Student: The target is the polar-differentiation response regulator DivK from Lignipirellula cremea: MPKILLIEDNESNRDLITRYLELFEYEVATATNGWEGLKRIQEEHAGIDLVLMDMNLPELDGWEVARRVKAEEATRGLPIIALTAHAMVGDRERALAAGCDDYATKPIDFPILFSKMESLQSKASI

The starting binder is a nanobody: QVQLQESGGGLVQAGGSLRLSCAASGTDSITLMDGWYRQAPGKQREWVAGIGMLGITRYADFVKGRFTISRDNAKNTVFLQMNSLKPEDTAVYYCNRVIWRDGRIESPWGKGTQVTVSS

Modelled complex:
């Protein structure tokens, strides 16, 4: 069962996304801010198959989390999908420059997000 | 609105094969995932296999390569090819579809089909 780390500070979004992911038989772990998310990645990365991360996180933001994860050899192979407020010009480019493997804009188009998740899991299986 | 109907169950000897079908009706939705589940008497329903939008398949560990999930989009039908059947595979098999409709996820279930594997 693939394990997803969801890094999202908004409780309602975190709950909704978790419930949806569980319908696809994913195991879900959560973090509510960038420091918690980074710590869980550093300590648990071997058991995490993909990270969904809001880029606008309190304390350590998602851009910096992604940069640090991708800078370390032990964690750089971990797929990250950025959840961005696409209404701002440059957020997509910034997420990809930080090393994120893909992105989704808010409000989340769930069919598109799940398709991107499926695509990244196929690549990780090789 | 989406309705699922399983077929293809029955009695088979250990080592035998069965092919389950799940026909779906109702077309006003986007299919996100198709899955097969099973429930043996006195046990909780357990996941067997799934196939996603891109056709990537996943299997429970106990399958050990014996089962194959597939999908025919033209017929709106999902299959479970079950080979090398064991008595412990005896269960009611259900299909489940995760769908996107009107801005929401829904997860309808089929009525189930009995599979009985004799020793």
């Amino acid at each position: 069962m693939p394990k997803i780390l969801l890094i999202e500070d908004n409780e309602s979004n975190r709950d909704l996304i978790t419930r949806y992911l569980e319908l696809f038989e994913y195991e879900v772990a959560t973090a509510t801010n960038g420091w918690e998310g980074l710590k869980r990645i550093q300590e648990e990365h071997a058991g995490i198959d993909l990270v969904l991360m809001d880029m606008n996180l309190p304390e350590l933001d998602g851009w910096e989390v992604a940069r640090r994860v991708k800078a370390e050899e032990a964690t750089r192979g971990l797929p990250i999908i950025a959840l961005t407020a696409h209404a701002m010009v440059g957020d997509r480019e910034r997420a990809l420059a930080a090393g994120c493997d893909d992105y989704a804009t808010k409000p989340i188009d769930f069919p598109i997000l799940f398709s991107k998740m499926e695509s990244l899991q196929s690549k990780a299986s090789i | 609105q989406v309705q699922l109907q399983e077929s293809g169950g029955g009695l088979v000897q250990a080592g035998g094969s069965l092919r389950l079908s799940c026909a779906a009706s109702g077309t006003d939705s986007i299919t996100l995932m198709d899955g097969w589940y099973r429930q043996a008497p006195g046990k909780q329903r357990e996941w067997v296999a799934g196939i996603g939008m891109l056709g990537i398949t996943r299997y429970a560990d106990f399958v050990k390569g014996r089962f194959t999930i597939s999908r025919d989009n033209a017929k709106n039908t999902v299959f479970l090819q079950m080979n090398s059947l064991k008595p412990e595979d005896t269960a009611v098999y259900y299909c489940n579809r995760v769908i996107w409709r009107d801005g929401r996820i829904e997860s309808p279930w089929g009525k189930g089909t009995q599979v009985t594997v004799s020793s």

How does it sit?

Tutor: Numbering each chain sequentially, the binder's Leu32, Met33, Val98, Trp100 and Ile105 cover a hydrophobic patch on the target's helices, around Phe24 and Phe114. The backbone of binder residues 53 to 56, in CDR2, hydrogen-bonds to target Glu118, while framework Tyr37 and Trp47 meet target Glu25. Every structure and outcome here is computed, without experimental confirmation. Each round modifies the parent, the best design so far.

Student: The binder's Gly52 grazes target Glu118, and its Ile105 rests on target Tyr20 and Phe114. If we change glycine 52 to leucine and isoleucine 105 to valine, do we lose affinity?

Tutor: Yes, predicted affinity falls sharply, and no reliable pose emerges. Valine may be too short for those rings, but either change could be responsible.

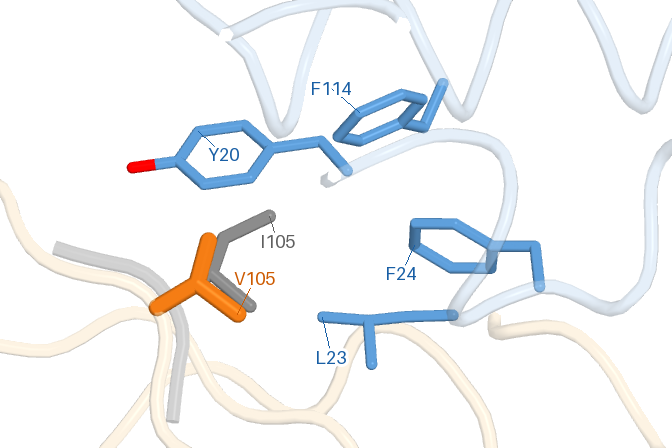
Isoleucine 105 to valine, overlaid on the parent's pose near target Tyr20 and Phe114, with the old side chain gray, the new orange and the target blue. Only one of the repeated predictions is pictured each time, with dashes for its possible hydrogen bonds; some don't hold up in repeat predictions, and the text doesn't count them.

Student: Arg58 touches target Pro2 and hydrogen-bonds to the backbone of target Phe24 and Glu25. What verdict would you give arginine 58 to asparagine with isoleucine 105 to leucine?

Tutor: Very unfavourable; predicted binding drops steeply, leaving the placement uncertain. Asparagine probably lacks arginine's reach, though leucine's different branching may also matter.

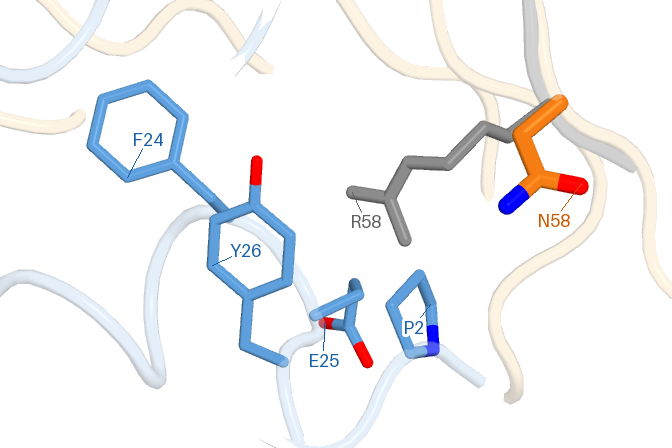
Arginine 58 to asparagine, overlaid on the parent's pose near target Pro2, Phe24 and Glu25.

Student: Leu32 sits against target Phe24, Pro111 and Phe114, and Gly55's backbone bonds to target Glu118. Could leucine 32 to isoleucine with glycine 55 to aspartate boost binding?

Tutor: No, predicted binding is far weaker, with no dependable pose. Aspartate beside a glutamate could cause repulsion, and isoleucine may fit the patch poorly.

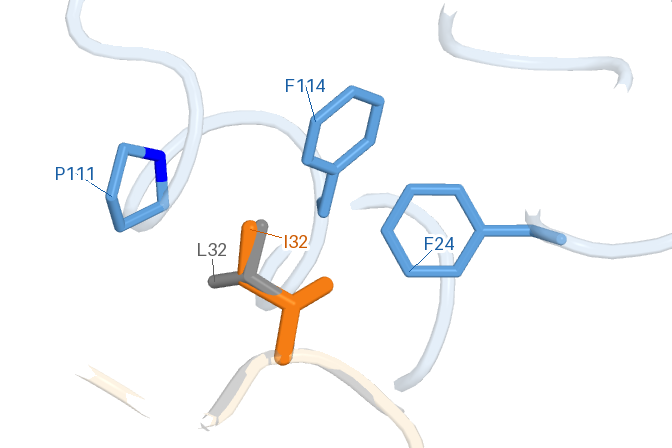
Leucine 32 to isoleucine, overlaid on the parent's pose near target Phe24, Pro111 and Phe114.

Student: Leu54 lies against target Glu118 and Ser119. If we pair leucine 54 to aspartate with leucine 32 to isoleucine, do we lose affinity?

Tutor: Yes, modelled affinity plunges, and the binder finds no convincing position. Both suspects recur: isoleucine at 32, and a negative charge near Glu118.

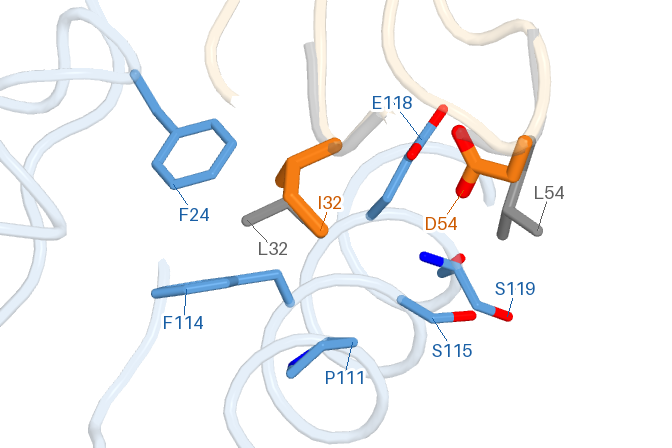
Leucine 32 to isoleucine and leucine 54 to aspartate, overlaid on the parent's pose near target Phe24 and Glu118.

Student: Val98 contacts target Leu23 and Phe24. What is your verdict on valine 98 to isoleucine with glycine 52 to alanine, beside target Glu118?

Tutor: Unfavourable; predicted binding goes down. Ile98 keeps both partners and Ala52 meets Glu118, but Tyr37 loses its packing on target Glu25, and Ile105 leaves target Phe114. Added bulk may nudge the binder out of place.

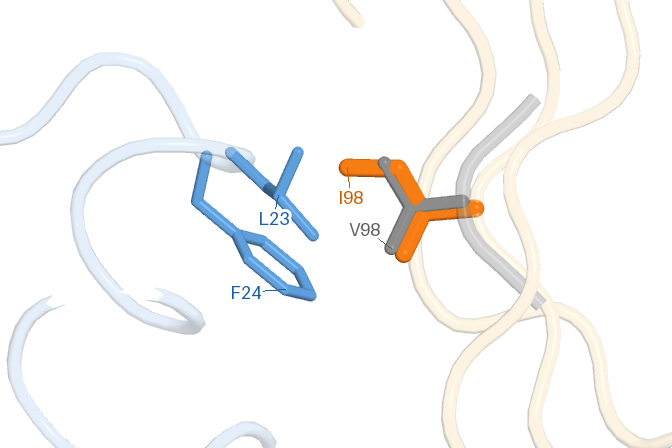
Valine 98 to isoleucine, beside target Leu23 and Phe24.

Student: Ile56 leans on target Glu118 and Ser122, while Arg104 only brushes target Tyr20. Could isoleucine 56 to leucine with arginine 104 to glutamate strengthen binding?

Tutor: No, predicted binding stays level, so the parent stands. Leu56 leaves Ser122 but keeps its backbone bond to Glu118. Glu104 remains peripheral, which probably makes the charge reversal tolerable.

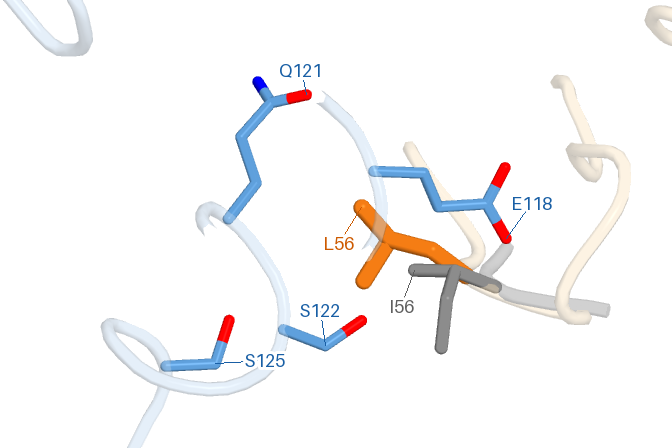
Isoleucine 56 to leucine, beside target Glu118 and Ser122.

Student: Met53 packs against target Phe114 and Ser115, and Trp100 against target Phe110 and Pro111. Do we lose affinity with methionine 53 to isoleucine and tryptophan 100 to tyrosine?

Tutor: Yes, expected affinity falls heavily, and the pose is unresolved. Isoleucine is less flexible and tyrosine's ring is smaller; either could spoil the packing.

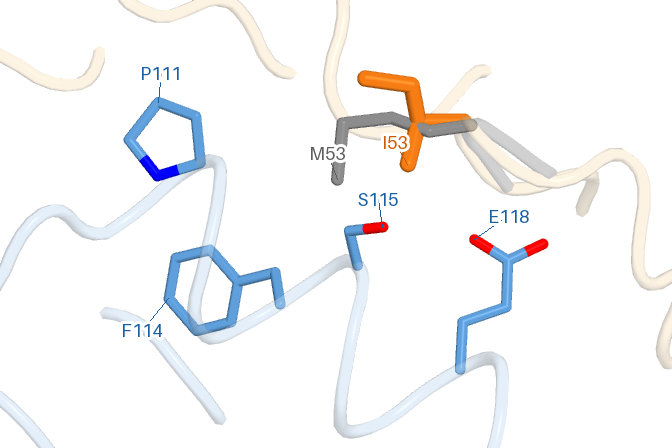
Methionine 53 to isoleucine, overlaid on the parent's pose near target Phe114 and Ser115.

Student: Leu54 and Ile56 both lie against target Glu118. How would you judge leucine 54 to methionine with isoleucine 56 to phenylalanine?

Tutor: Very unfavourable; computed binding drops steeply. Met54 reaches target Ser115 and Phe56 target Gln121, but the binder shifts. Gly55 loses its bond to Glu118, and Leu32 leaves target Phe114. The rigid ring may be too bulky here.

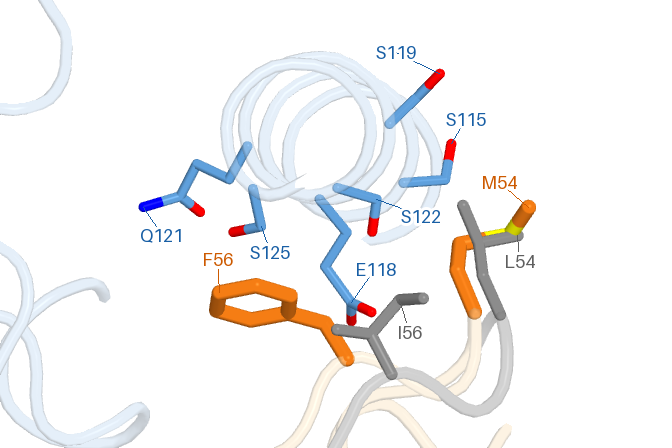
Leucine 54 to methionine and isoleucine 56 to phenylalanine, near target Ser115, Glu118 and Gln121.

Student: Could leucine 54 to serine, by target Glu118 and Ser119, help binding alongside valine 98 to isoleucine, by target Leu23 and Phe24?

Tutor: No, predicted binding is much weaker, without a trustworthy pose. Serine probably sacrifices useful packing, although Ile98 is also suspect from its earlier setback.

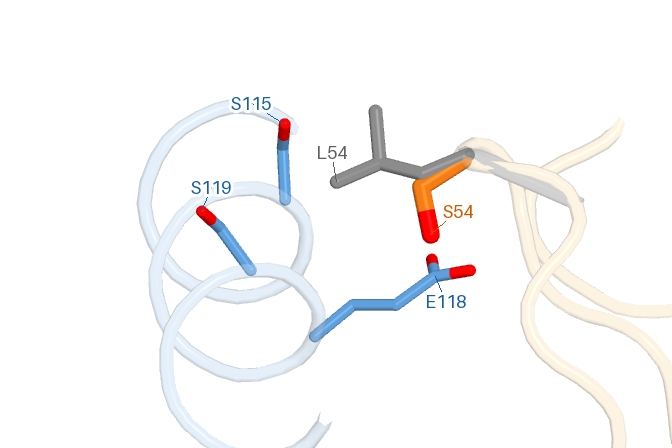
Leucine 54 to serine, overlaid on the parent's pose near target Glu118 and Ser119.

Student: Met33 rests on target Phe24, and Gly52 hardly reaches target Glu118. If we change methionine 33 to arginine and glycine 52 to leucine, do we lose affinity?

Tutor: No, predicted affinity rises, and this becomes the parent. Arg33 keeps the Phe24 contact and hydrogen-bonds to target Leu23's backbone, while Leu52 packs against Glu118. Arginine plausibly suits this spot because its long stem covers the ring while its tip donates hydrogen bonds. Leu52's presence here also casts suspicion on Val105 in the first round.

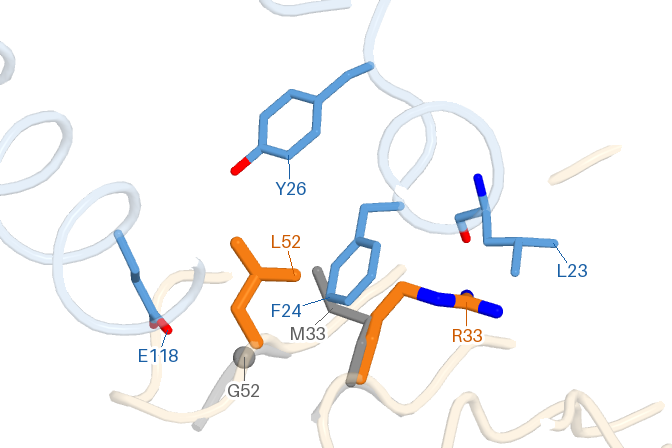
Methionine 33 to arginine and glycine 52 to leucine, near target Leu23, Phe24 and Glu118.

Student: Leu32 still occupies the hydrophobic patch, and Leu52 now touches target Glu118. What verdict would you give leucine 32 to tyrosine with leucine 52 to arginine?

Tutor: Very unfavourable; modelled binding plummets and no clear pose remains. Arginine could in principle pair with glutamate, but two larger side chains may crowd the interface.

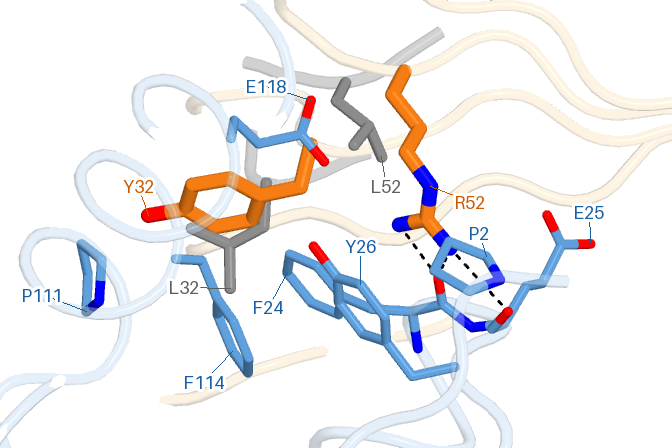
Leucine 32 to tyrosine and leucine 52 to arginine, near target Phe24, Phe114 and Glu118.

Student: In this parent, Ile56 touches target Glu118, Gln121 and Ser122. Could isoleucine 56 to leucine boost binding, together with leucine 52 to glycine beside Glu118?

Tutor: No, binding is expected to stay level, and the parent stays. Leu56 leaves Ser122, and Gly52 scarcely meets Glu118. That suggests Arg33 supplies most of the earlier gain, though the change at 56 clouds the comparison.

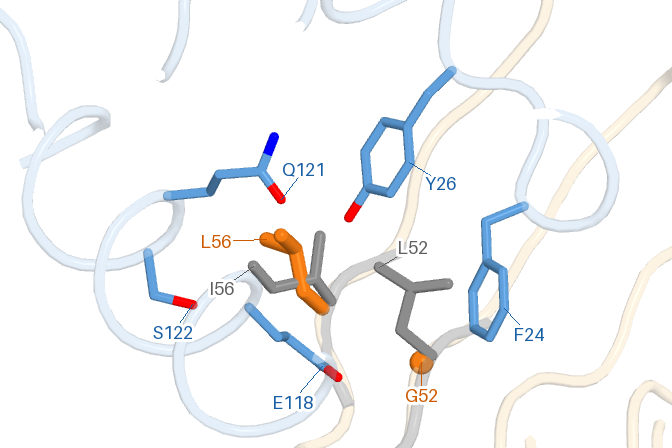
Isoleucine 56 to leucine and leucine 52 to glycine, near target Glu118 and Gln121.

Student: Leu54 now spans target Ser115, Glu118 and Ser119, and Arg58 touches target Pro2. Do we lose affinity with leucine 54 to valine and arginine 58 to glutamine?

Tutor: Yes, predicted affinity falls. Gln58 moves to target Met1, Val54 leaves both serines, and Gly55 and Ile56 lose their backbone bonds to Glu118. The shorter side chains may support the loop less well.

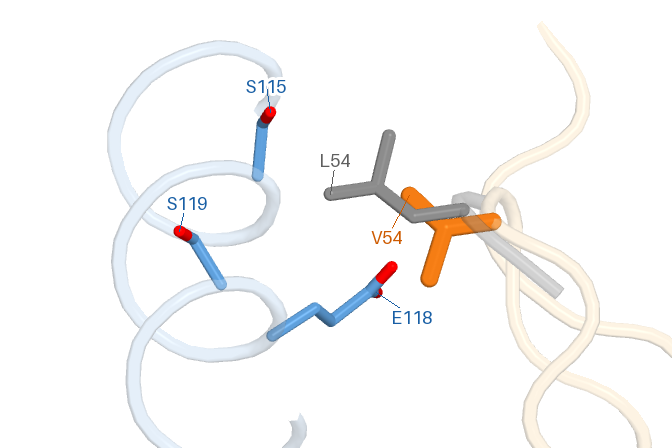
Leucine 54 to valine, beside target Ser115, Glu118 and Ser119.

Student: Ile99 makes no lasting contact with the target. What is your verdict on isoleucine 99 to valine with isoleucine 56 to leucine, next to target Glu118, Gln121 and Ser122?

Tutor: Favourable; predicted binding goes up, and both changes carry forward. The contacts do not explain it: Leu56 keeps only Glu118, and Val99 stays off the target. Since Leu56 appears in neutral pairs earlier, Val99 may help indirectly by shaping CDR3.

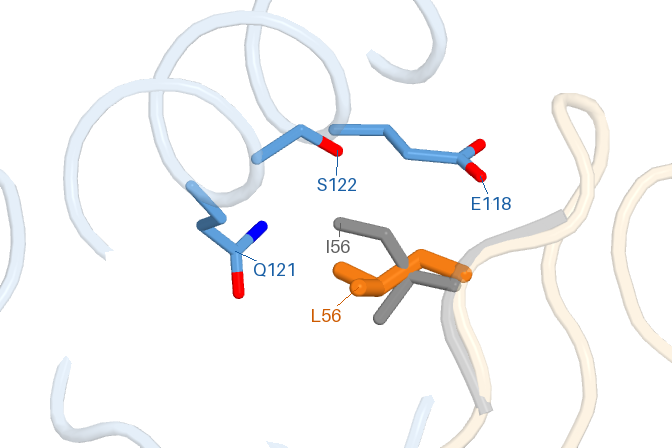
Isoleucine 56 to leucine, beside target Glu118, Gln121 and Ser122.

Student: Here Leu54 touches target Ser115 and Glu118, and Arg58 meets target Pro2 and Phe24's backbone. Could leucine 54 to methionine with arginine 58 to tyrosine boost binding?

Tutor: Yes, predicted binding improves, giving a new parent. Met54 adds target Ser119, and Tyr58 keeps arginine's contacts while adding target Tyr26. Leu52 also reaches Phe24, though Ile105 leaves target Phe114. A flexible chain and a ring with a hydroxyl probably extend the packing without sacrificing hydrogen bonds, but their shares are unknown.

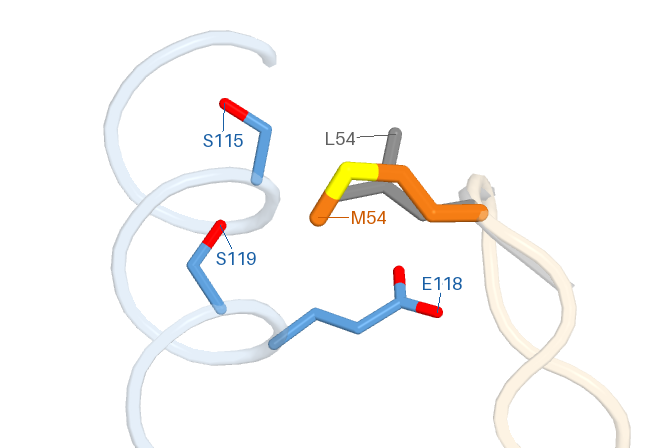
Leucine 54 to methionine, beside target Ser115, Glu118 and Ser119.

Student: Leu52 now bridges target Phe24 and Glu118, and Ile105 rests on target Tyr20. If we change leucine 52 to glycine and isoleucine 105 to valine, do we lose affinity?

Tutor: Yes, predicted affinity falls sharply. Val105 gains target Leu23, but Gly52 only skims its partners, and Tyr58 loses target Tyr26 and its bond to Phe24. Val105 again accompanies a large loss, although Leu52 may matter more beside Tyr58.

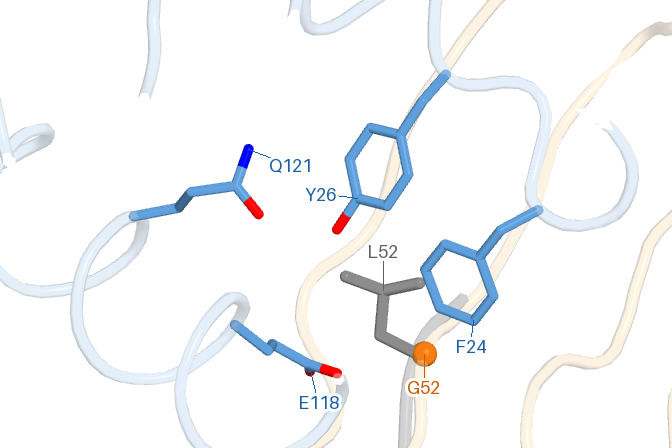
Leucine 52 to glycine, near target Phe24, Tyr26 and Glu118.

Student: Which design is best overall?

Tutor: The last parent, carrying Arg33, Leu52, Met54, Leu56, Tyr58 and Val99. Its interface is confidently modelled, and it is predicted to bind far better than the start: QVQLQESGGGLVQAGGSLRLSCAASGTDSITLRDGWYRQAPGKQREWVAGILMMGLTYYADFVKGRFTISRDNAKNTVFLQMNSLKPEDTAVYYCNRVVWRDGRIESPWGKGTQVTVSS

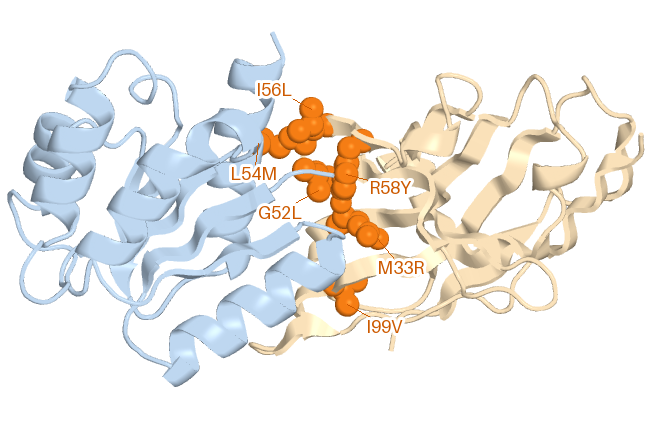
The final complex, with the target pale blue, the binder pale orange and the changed side chains as orange spheres.

Student: So what does this target want from a binder?

Tutor: The predictions favour hydrophobic cover from Leu32, Val98, Trp100 and Ile105 over the patch around target Tyr20, Phe24 and Pro111. They favour long side chains that both pack and hydrogen-bond to the target backbone near Phe24, namely Arg33 and Tyr58, with Tyr37 and Trp47 holding target Glu25. Around target Glu118, they favour intact backbone bonds from binder residues 53 to 56, with methionine at 53 and 54, glycine at 55, and leucine at 52 and 56.

Because the changes come in pairs, the cautions are tentative. Avoid acidic residues at 54 or 55, shorter side chains at 54, 58 or 105, extra bulk at 56 or 98, and replacing Leu32.